The starting design was a 117-residue nanobody (VHH) directed against a glycine N-acyltransferase-like protein from Sauria, and it sat on the target through all three CDRs and a little of the framework. All structures and binding outcomes described here were predicted by computation, and none was measured experimentally.

Target sequence, possibly a single domain: SSKLQLLESVLRKGLPETVLVCGAVMHINRGNPAQYEVVVDSWPEFKAVLTRPRKEVVKDNRDYYANLHAAFYREEDACRTLLENKDAVDWDKAFQLQGLQDGLYQAVKVMAEARSVHMEPYFYQAVLHPNAAMLCQN

Starting nanobody: QVQLQESGGGLVQAGGSLRLSCKASGISLSRYLTTWYRQAPGKERELVALILPNGNTLTVDSVKGRFTISRDNVQNTVYLEMNNLKPEDTAVYYCNAMSGFRGEKYWGQGTQVTVSS

Co-folded model of the target and the binder:
Amino acid sequence: SSKLQLLESVLRKGLPETVLVCGAVMHINRGNPAQYEVVVDSWPEFKAVLTRPRKEVVKDNRDYYANLHAAFYREEDACRTLLENKDAVDWDKAFQLQGLQDGLYQAVKVMAEARSVHMEPYFYQAVLHPNAAMLCQN
Amino acid sequence: QVQLQESGGGLVQAGGSLRLSCKASGISLSRYLTTWYRQAPGKERELVALILPNGNTLTVDSVKGRFTISRDNVQNTVYLEMNNLKPEDTAVYYCNAMSGFRGEKYWGQGTQVTVSS
Repeated sequence: SSKLQLLESVLRKGLPETVLVCGAVMHINRGNPAQYEVVVDSWPEFKAVLTRPRKEVVKDNRDYYANLHAAFYREEDACRTLLENKDAVDWDKAFQLQGLQDGLYQAVKVMAEARSVHMEPYFYQAVLHPNAAMLCQN
Repeated sequence: QVQLQESGGGLVQAGGSLRLSCKASGISLSRYLTTWYRQAPGKERELVALILPNGNTLTVDSVKGRFTISRDNVQNTVYLEMNNLKPEDTAVYYCNAMSGFRGEKYWGQGTQVTVSS
């Protein structure tokens, strides 16, 4: 769409910190082969953005490899609000979250602890593992 | 101790080619986002190209089709192949390595590229 093409151009100006989200948006704008979607806190003046696969693509709630998210933010409050939004992130499913900003790691850590979700951190990503009871409910 | 060492700069005529290298010690570049930046006198440092740990790359529009970034995991080196060089490409080129969630950022000392008309 025209909004997604504009988003791509704005994200390119924020490189390198935007690279993970920008890469996902580039694929969305070029046929969307992985069936991804974008969530923003507001438009066009977004302060946080998330990419994720559509829920139809991730059929197994334990399949964090397929459930890959990427995030970028300009303001920490907007980042926290977006990650707390049930329509943006389903914390009852396993997922990966990629990002290049230290504040993203801290926000995700706090939220995972509050939800008893196990966070397994790596270099520019983390894997989030809900407990067995949460996975069975979905 | 982590070190990034750029090399391969020099003086070249317009239309020529150079290959820059960024060799790392103390870290494995296969686990880092590696970025080439450049800074011309009196201008802000600007991103030129980057390579992700998974091998995906991105180059900016001003050098698209002329510059290629690549990585050799055995040599622990990231390259910038620069073709069809123009006088406006004249700058000091810097290598940067970053990890996201670990908060690490490393810079090299830079290598001068001068393109004469």

Residues are numbered sequentially along each chain, without an antibody numbering scheme. Binder Leu47 in the framework and Leu50, Leu52 and Leu58 in CDR2 covered a hydrophobic patch formed by target Leu15, Pro16, Val19 and Leu20. Binder Arg31 and Tyr32 in CDR1 and Ser99 and Arg102 in CDR3 gathered around target Phe123, while binder Leu33 met target Leu100 and binder Pro53 met target Tyr124. Phe101 of CDR3 lay against target Gly99, Leu104, Tyr105, Gln125 and Ala126 and formed a main-chain hydrogen bond with target Phe123. Each mutant of the binder was made from, and compared with, the best design at that point, termed the parent.

What Thr59→Trp did, in essence, was leave predicted binding as it was. This CDR2 threonine had no consistent contact with the target, and the much larger tryptophan only grazed target Arg12. Elsewhere, binder Met98 settled against target Pro16 and Glu17, while binder Leu33 lost its contact with target Leu100. The edit was not kept.

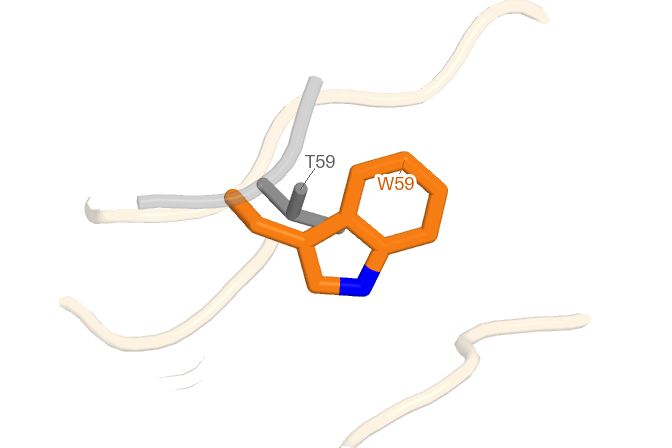
Thr59→Trp, with the old side chain in gray and the new one in orange; target residues, blue in the close-ups, are too distant to be drawn here. These views use one predicted model apiece and draw its polar contacts as dashes; the text follows the consensus of the predictions, so the two can differ.

With Gly100→Ser and Phe101→Tyr, both in CDR3, the mutant ranked below the parent in predicted binding. Binder Gly100 had lightly brushed target Gly99, Leu100, Asp102 and Phe123, beside the closely packed ring of binder Phe101. The mutant could not be placed reliably on the target. Each edit added bulk and a hydroxyl, and their effects could not be separated.

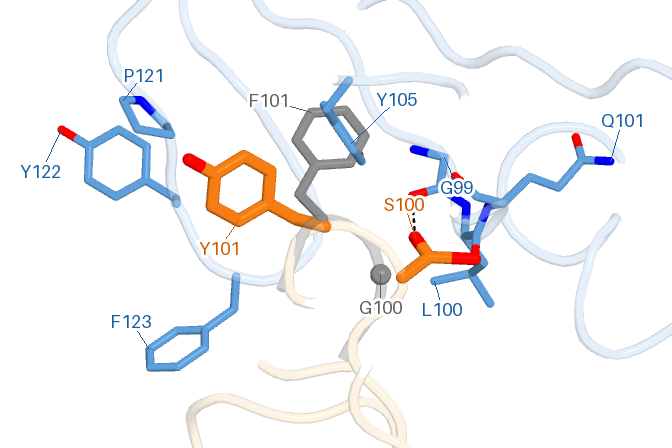
Gly100→Ser and Phe101→Tyr, shown with target residues including Leu100, Tyr105 and Phe123.

Once Leu50→Val and Gly100→His were introduced, the modelled interaction weakened. Binder Leu50 had rested on target Pro16 and Val19, and the mutant had no dependable binding geometry. The shorter valine may have fallen short of that patch, or the histidine ring may have crowded CDR3 against the target.

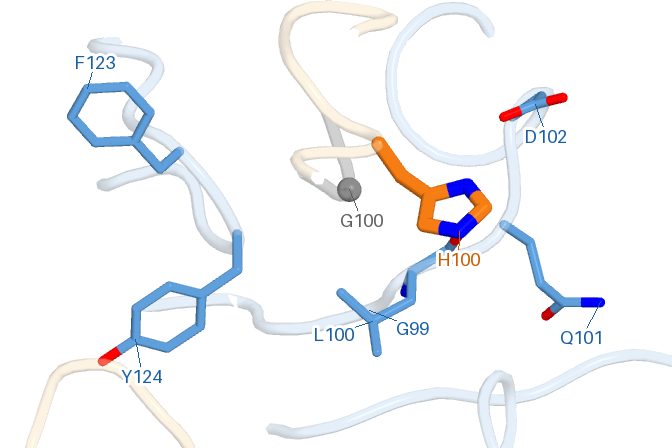
Gly100→His, shown with target Gly99 to Asp102, Phe123 and Tyr124.

In the Leu50→Gln mutant, the predicted interaction with the target was weakened. No well-defined complex was obtained. Glutamine is close to leucine in size but ends in a polar amide, so this single edit suggested that target Pro16 and Val19 were better served by a nonpolar partner.

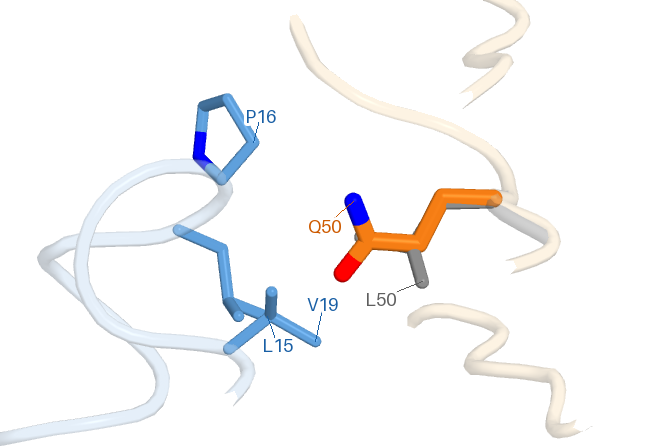
Leu50→Gln, superimposed on the parent's pose, with target Leu15, Pro16 and Val19.

Leu58→Ile with Gly100→Glu yielded a binder expected to grip the target less firmly than the parent. Binder Leu58 had lain against target Leu15, but the mutant's contacts could not be assigned. Isoleucine kept the hydrophobic character with different branching, whereas glutamate put a long, charged side chain where there had been none. The latter was the more drastic change, although either could have been responsible.

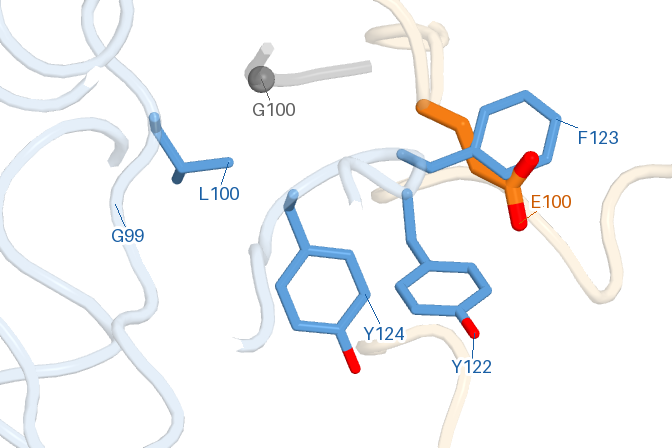
Gly100→Glu, overlaid on the parent's pose, with target Gly99, Leu100 and Tyr122 to Tyr124.

The effect of Thr35→Asp and Leu52→Tyr was to reduce predicted binding sharply. In the parent, Thr35 of CDR1 had just reached target Pro16, and Leu52 of CDR2 had leaned on target Leu20. The mutant's position was uncertain, but a carboxylate and a bulkier phenol ring may both have been hard to accommodate at this hydrophobic patch.

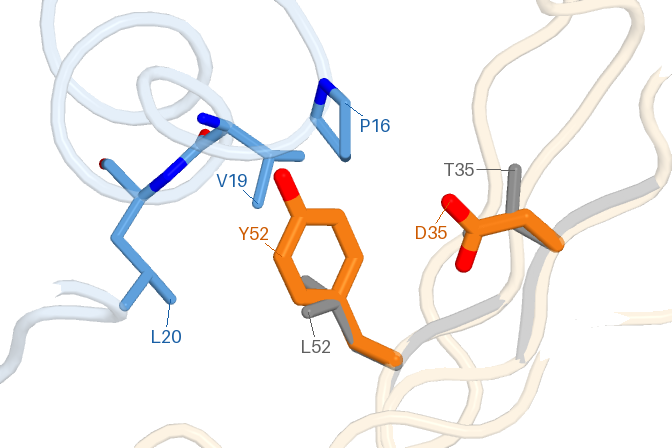
Thr35→Asp and Leu52→Tyr, laid onto the parent's pose, with target Pro16, Val19 and Leu20.

With Leu52→Met and Phe101→Gln, the mutant was predicted to rank below the parent as a binder. It gave no reliable arrangement on the target. Methionine offered target Leu20 a more flexible but still nonpolar partner, while glutamine removed the ring that had lain against target Leu104, Tyr105 and their neighbours. Loss of the ring was a plausible cause, though it was not tested separately.

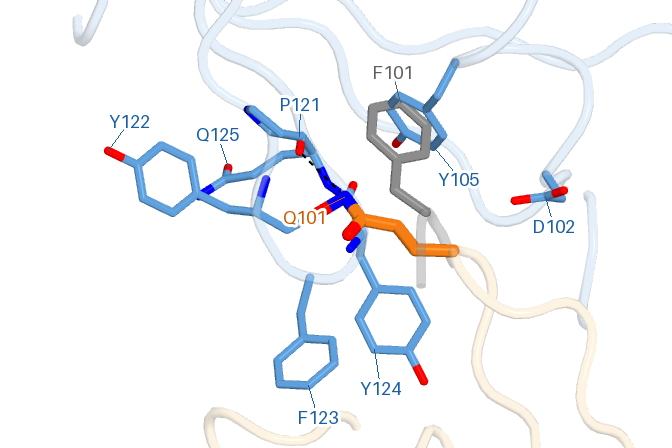
Phe101→Gln, shown with target Asp102, Tyr105 and Pro121 to Gln125.

Once Thr35→Asp was introduced alone, the computed interaction weakened. The complex was poorly defined, possibly because a charge near target Pro16 would shed water without gaining a polar partner. The loss was smaller than in the earlier double mutant, which suggested that Leu52→Tyr had added a penalty there.

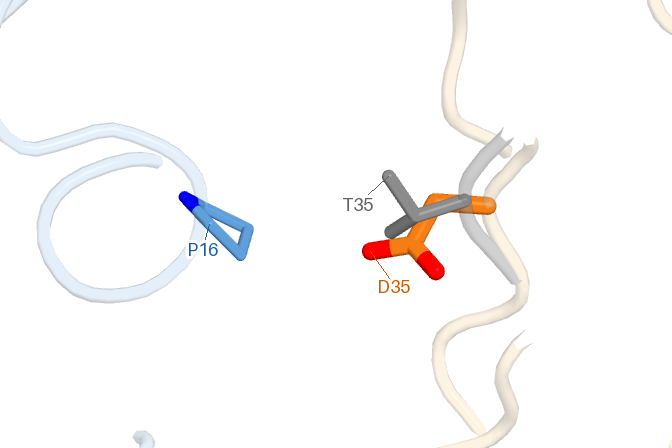
Thr35→Asp, shown with target Pro16.

In the mutant carrying Leu58→Phe and Phe101→Tyr, the predicted interaction was strengthened. Binder Phe58 kept the contact with target Leu15 and also reached target Met26, as a larger hydrophobic side chain might. Binder Tyr101 stayed on target Tyr105 but exchanged the other contacts of phenylalanine, including the main-chain hydrogen bond, for packing against target Tyr122 and Phe123. A salt bridge also appeared between binder Asp61 and target Arg12. The gain could not be assigned to one edit, and both were carried forward in the new parent.

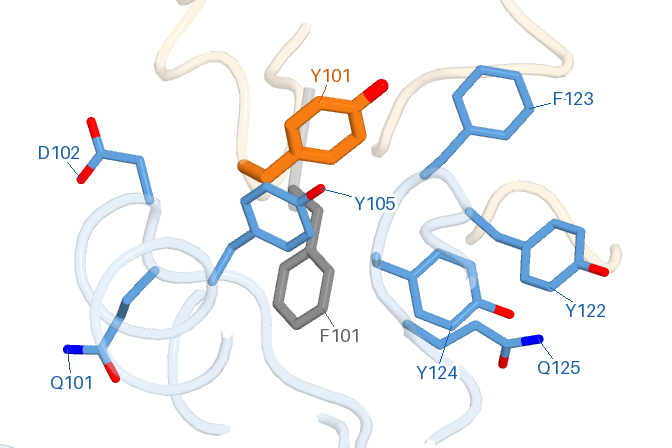
Phe101→Tyr, shown with target residues including Tyr105, Tyr122 and Phe123.

Leu50→Glu with Pro53→Thr yielded a binder predicted to hold the target far less firmly than the parent. These CDR2 residues had contacted target Pro16 and Val19 and target Tyr124, respectively, and the mutant had no trustworthy placement. A charge facing the hydrophobic patch was probably unfavorable, in line with the glutamine result, and removing the proline may also have loosened the loop.

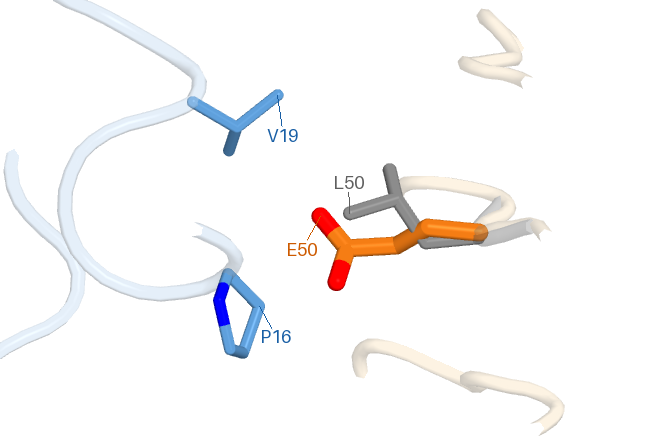
Leu50→Glu, superimposed on the parent's pose, with target Pro16 and Val19.

What Arg31→Met and Tyr101→Arg did was lower predicted binding. Both original residues had lain against target Phe123, and the tyrosine had also met target Tyr105 and Tyr122. No clear binding mode emerged. A flexible cation may have been a poor substitute for a ring among these aromatic residues, but the CDR1 edit could also have contributed.

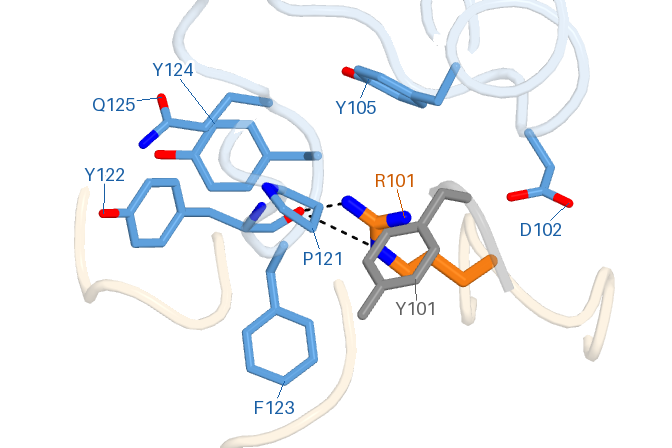
Tyr101→Arg, shown with target Asp102, Tyr105 and Pro121 to Gln125.

With Gly100→Asp and Gly103→Val, the mutant fell below the parent in computed binding. Both CDR3 glycines had skimmed target Asp102, and the new side chains could not be located with confidence. The added aspartate may have been repelled by that target carboxylate, or the loop may have needed the backbone freedom of glycine.

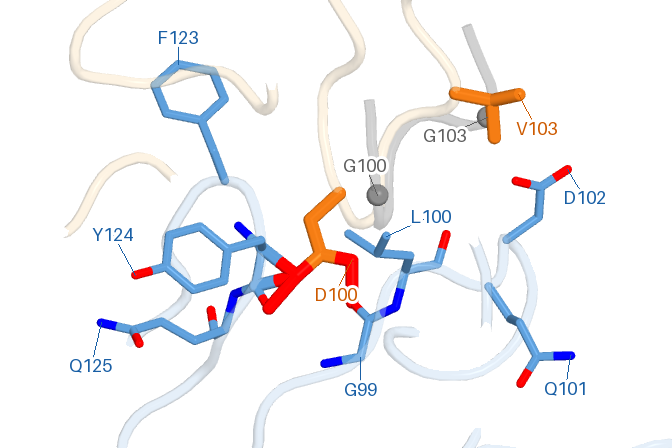
Gly100→Asp and Gly103→Val, shown with target Gly99 to Asp102 and Phe123 to Gln125.

Once Gly100→Leu was introduced, the predicted interaction weakened. Where glycine had made only glancing contacts, the leucine packed against target Leu100 and Tyr124 and formed a main-chain hydrogen bond with target Leu100. The salt bridge from binder Asp61 to target Arg12 was lost. The added local contacts did not explain the result, but it agreed with the paired serine, histidine, glutamate and aspartate edits in suggesting that this position worked best without a side chain.

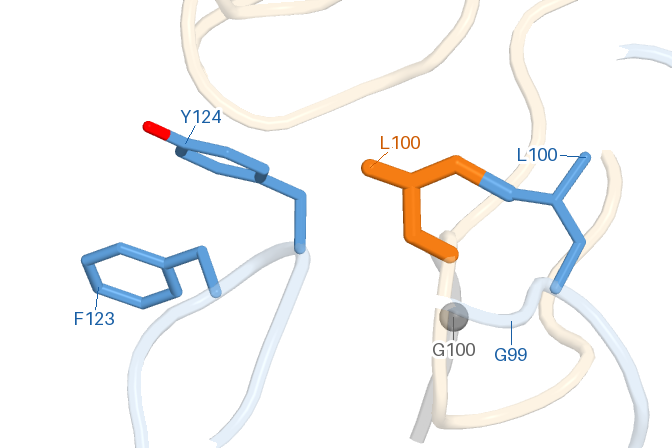
Gly100→Leu, shown with target Gly99, Leu100, Phe123 and Tyr124.

In the Met98→Arg mutant, the modelled interaction was greatly strengthened. This CDR3 methionine had scarcely reached target Pro16, whereas arginine lay along target Glu17 and Leu100 and formed a salt bridge with Glu17. Its long aliphatic stem and charged tip appeared well matched to these neighbouring nonpolar and acidic residues. Binder Gly100 gained a main-chain hydrogen bond with target Phe123, and binder Tyr101 shifted from target Tyr122 to Pro121. The bridge between binder Asp61 and target Arg12 disappeared, suggesting that it was dispensable. This mutant became the parent.

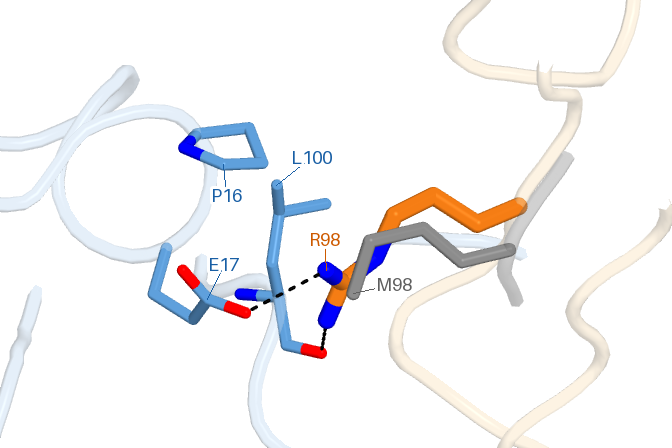
Met98→Arg, shown with target Pro16, Glu17 and Leu100.

Arg98→Lys yielded a binder expected to grip the target much less firmly than the parent. Although lysine kept the positive charge, the mutant could not be positioned reliably. Pairing with target Glu17 may therefore have depended on the longer reach and flat, hydrogen-bonding guanidinium group of arginine.

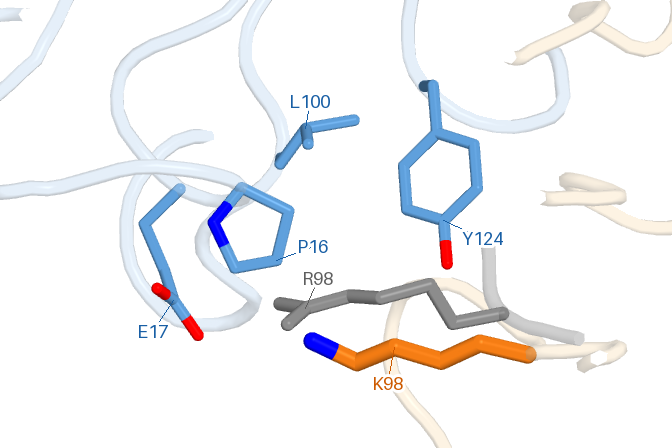
Arg98→Lys, shown with target Pro16, Glu17, Leu100 and Tyr124.

The effect of Arg98→Leu was to reduce predicted binding. Leucine preserved the contact with target Leu100 but lost both the packing and the salt bridge with target Glu17. The retained hydrophobic contact may explain why it cost less than lysine. Arginine stayed in the parent.

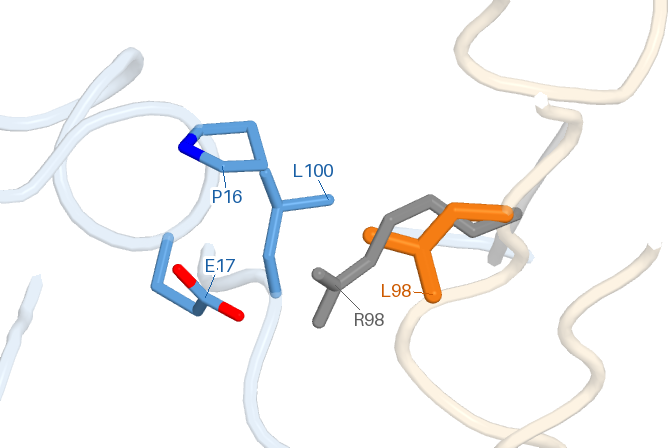
Arg98→Leu, shown with target Pro16, Glu17 and Leu100.

With Ser99→Ala and Gly103→Asn, the mutant ranked above the parent in predicted binding. In the parent, binder Ser99 had only brushed target Leu100 and Phe123, and binder Gly103 had grazed target Asp102. Ala99 now sat against target Phe123, Asn103 sat against target Asp102, and the backbone of binder Arg102 gained a hydrogen bond to that aspartate. A methyl group plausibly suited the aromatic ring, and an amide the carboxylate, but neither edit was tested alone. Both were retained.

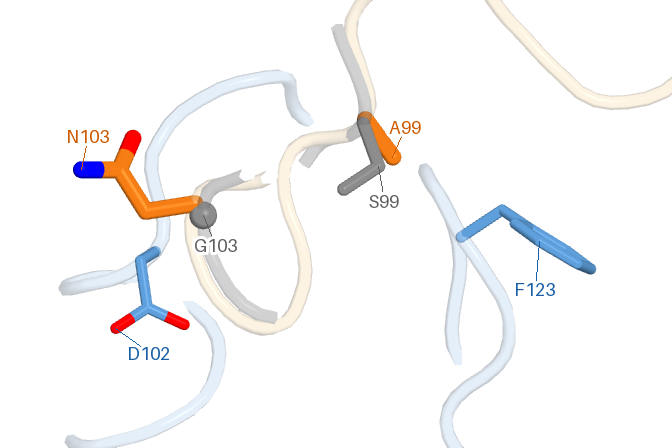
Ser99→Ala and Gly103→Asn, shown with target Asp102 and Phe123.

Once Arg31→Leu and Tyr101→Phe were introduced, the computed interaction weakened greatly. Binder Leu31 still met target Phe123. Binder Phe101 kept the contact with target Tyr105 and the main-chain bond to target Phe123 that tyrosine made in this parent, but its other packing moved from target Pro121 and Phe123 to Gly99, Leu104, Met119 and Tyr124 to Ala126. Binder Leu50, Arg98 and Arg102 gained interactions with target Pro16, Leu100 and Tyr122, respectively. However, the backbones of binder Gly100 and Arg102 lost their hydrogen bonds to target Asp102. Those bonds may have mattered more than the wider packing, although the responsible edit could not be identified.

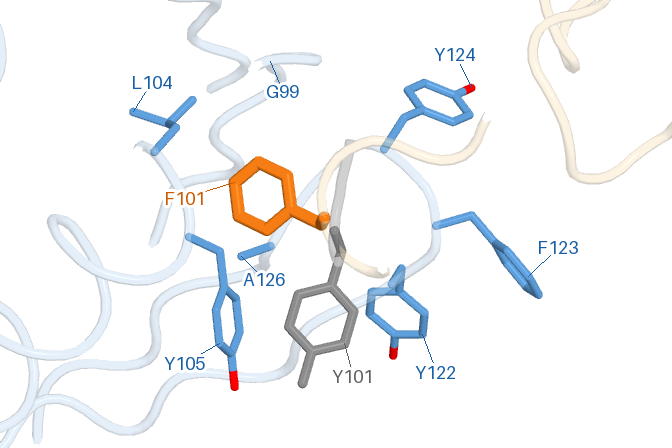
Tyr101→Phe, shown with target residues including Leu104, Tyr105, Phe123 and Ala126.

The best design overall carried Leu58→Phe, Met98→Arg, Ser99→Ala, Phe101→Tyr and Gly103→Asn. It was predicted to bind far better than the starting nanobody, and its interface was modelled with confidence.

Final nanobody: QVQLQESGGGLVQAGGSLRLSCKASGISLSRYLTTWYRQAPGKERELVALILPNGNTFTVDSVKGRFTISRDNVQNTVYLEMNNLKPEDTAVYYCNARAGYRNEKYWGQGTQVTVSS

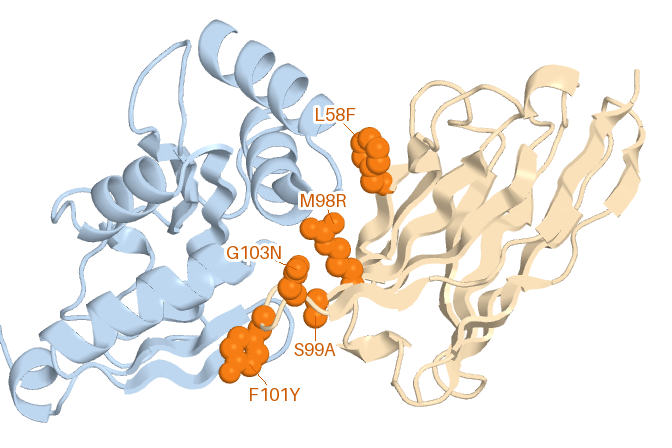
The whole final complex, with the target in pale blue, the binder in pale orange and the side chains that differ from the start as orange spheres.

Taken together, the predictions favored a binder that covered the hydrophobic patch at target Leu15, Pro16, Val19 and Leu20 with nonpolar side chains, here Leu47, Leu50, Leu52 and Phe58. Binder Arg31, Tyr32, Leu33 and Pro53 supplied further packing around target Phe123, Leu100 and Tyr124. The clearest preference was for arginine at binder position 98, spanning target Glu17 and Leu100, a role that methionine, leucine and lysine did not fill. Along the rest of CDR3, the predictions favored a small nonpolar residue at 99, glycine at 100, tyrosine at 101 and asparagine at 103, with the loop backbone hydrogen-bonded to target Asp102 and Phe123. The choices at binder positions 58, 99, 101 and 103 rested on paired edits and were less certain.

The predictions disfavored polar or acidic side chains at binder position 50, aspartate at 35 and every replacement tried for Gly100. On the weaker evidence of paired edits, they also disfavored tyrosine at 52, a non-aromatic residue at 101 and the replacement of Arg31. Additional contacts alone did not ensure better predicted binding.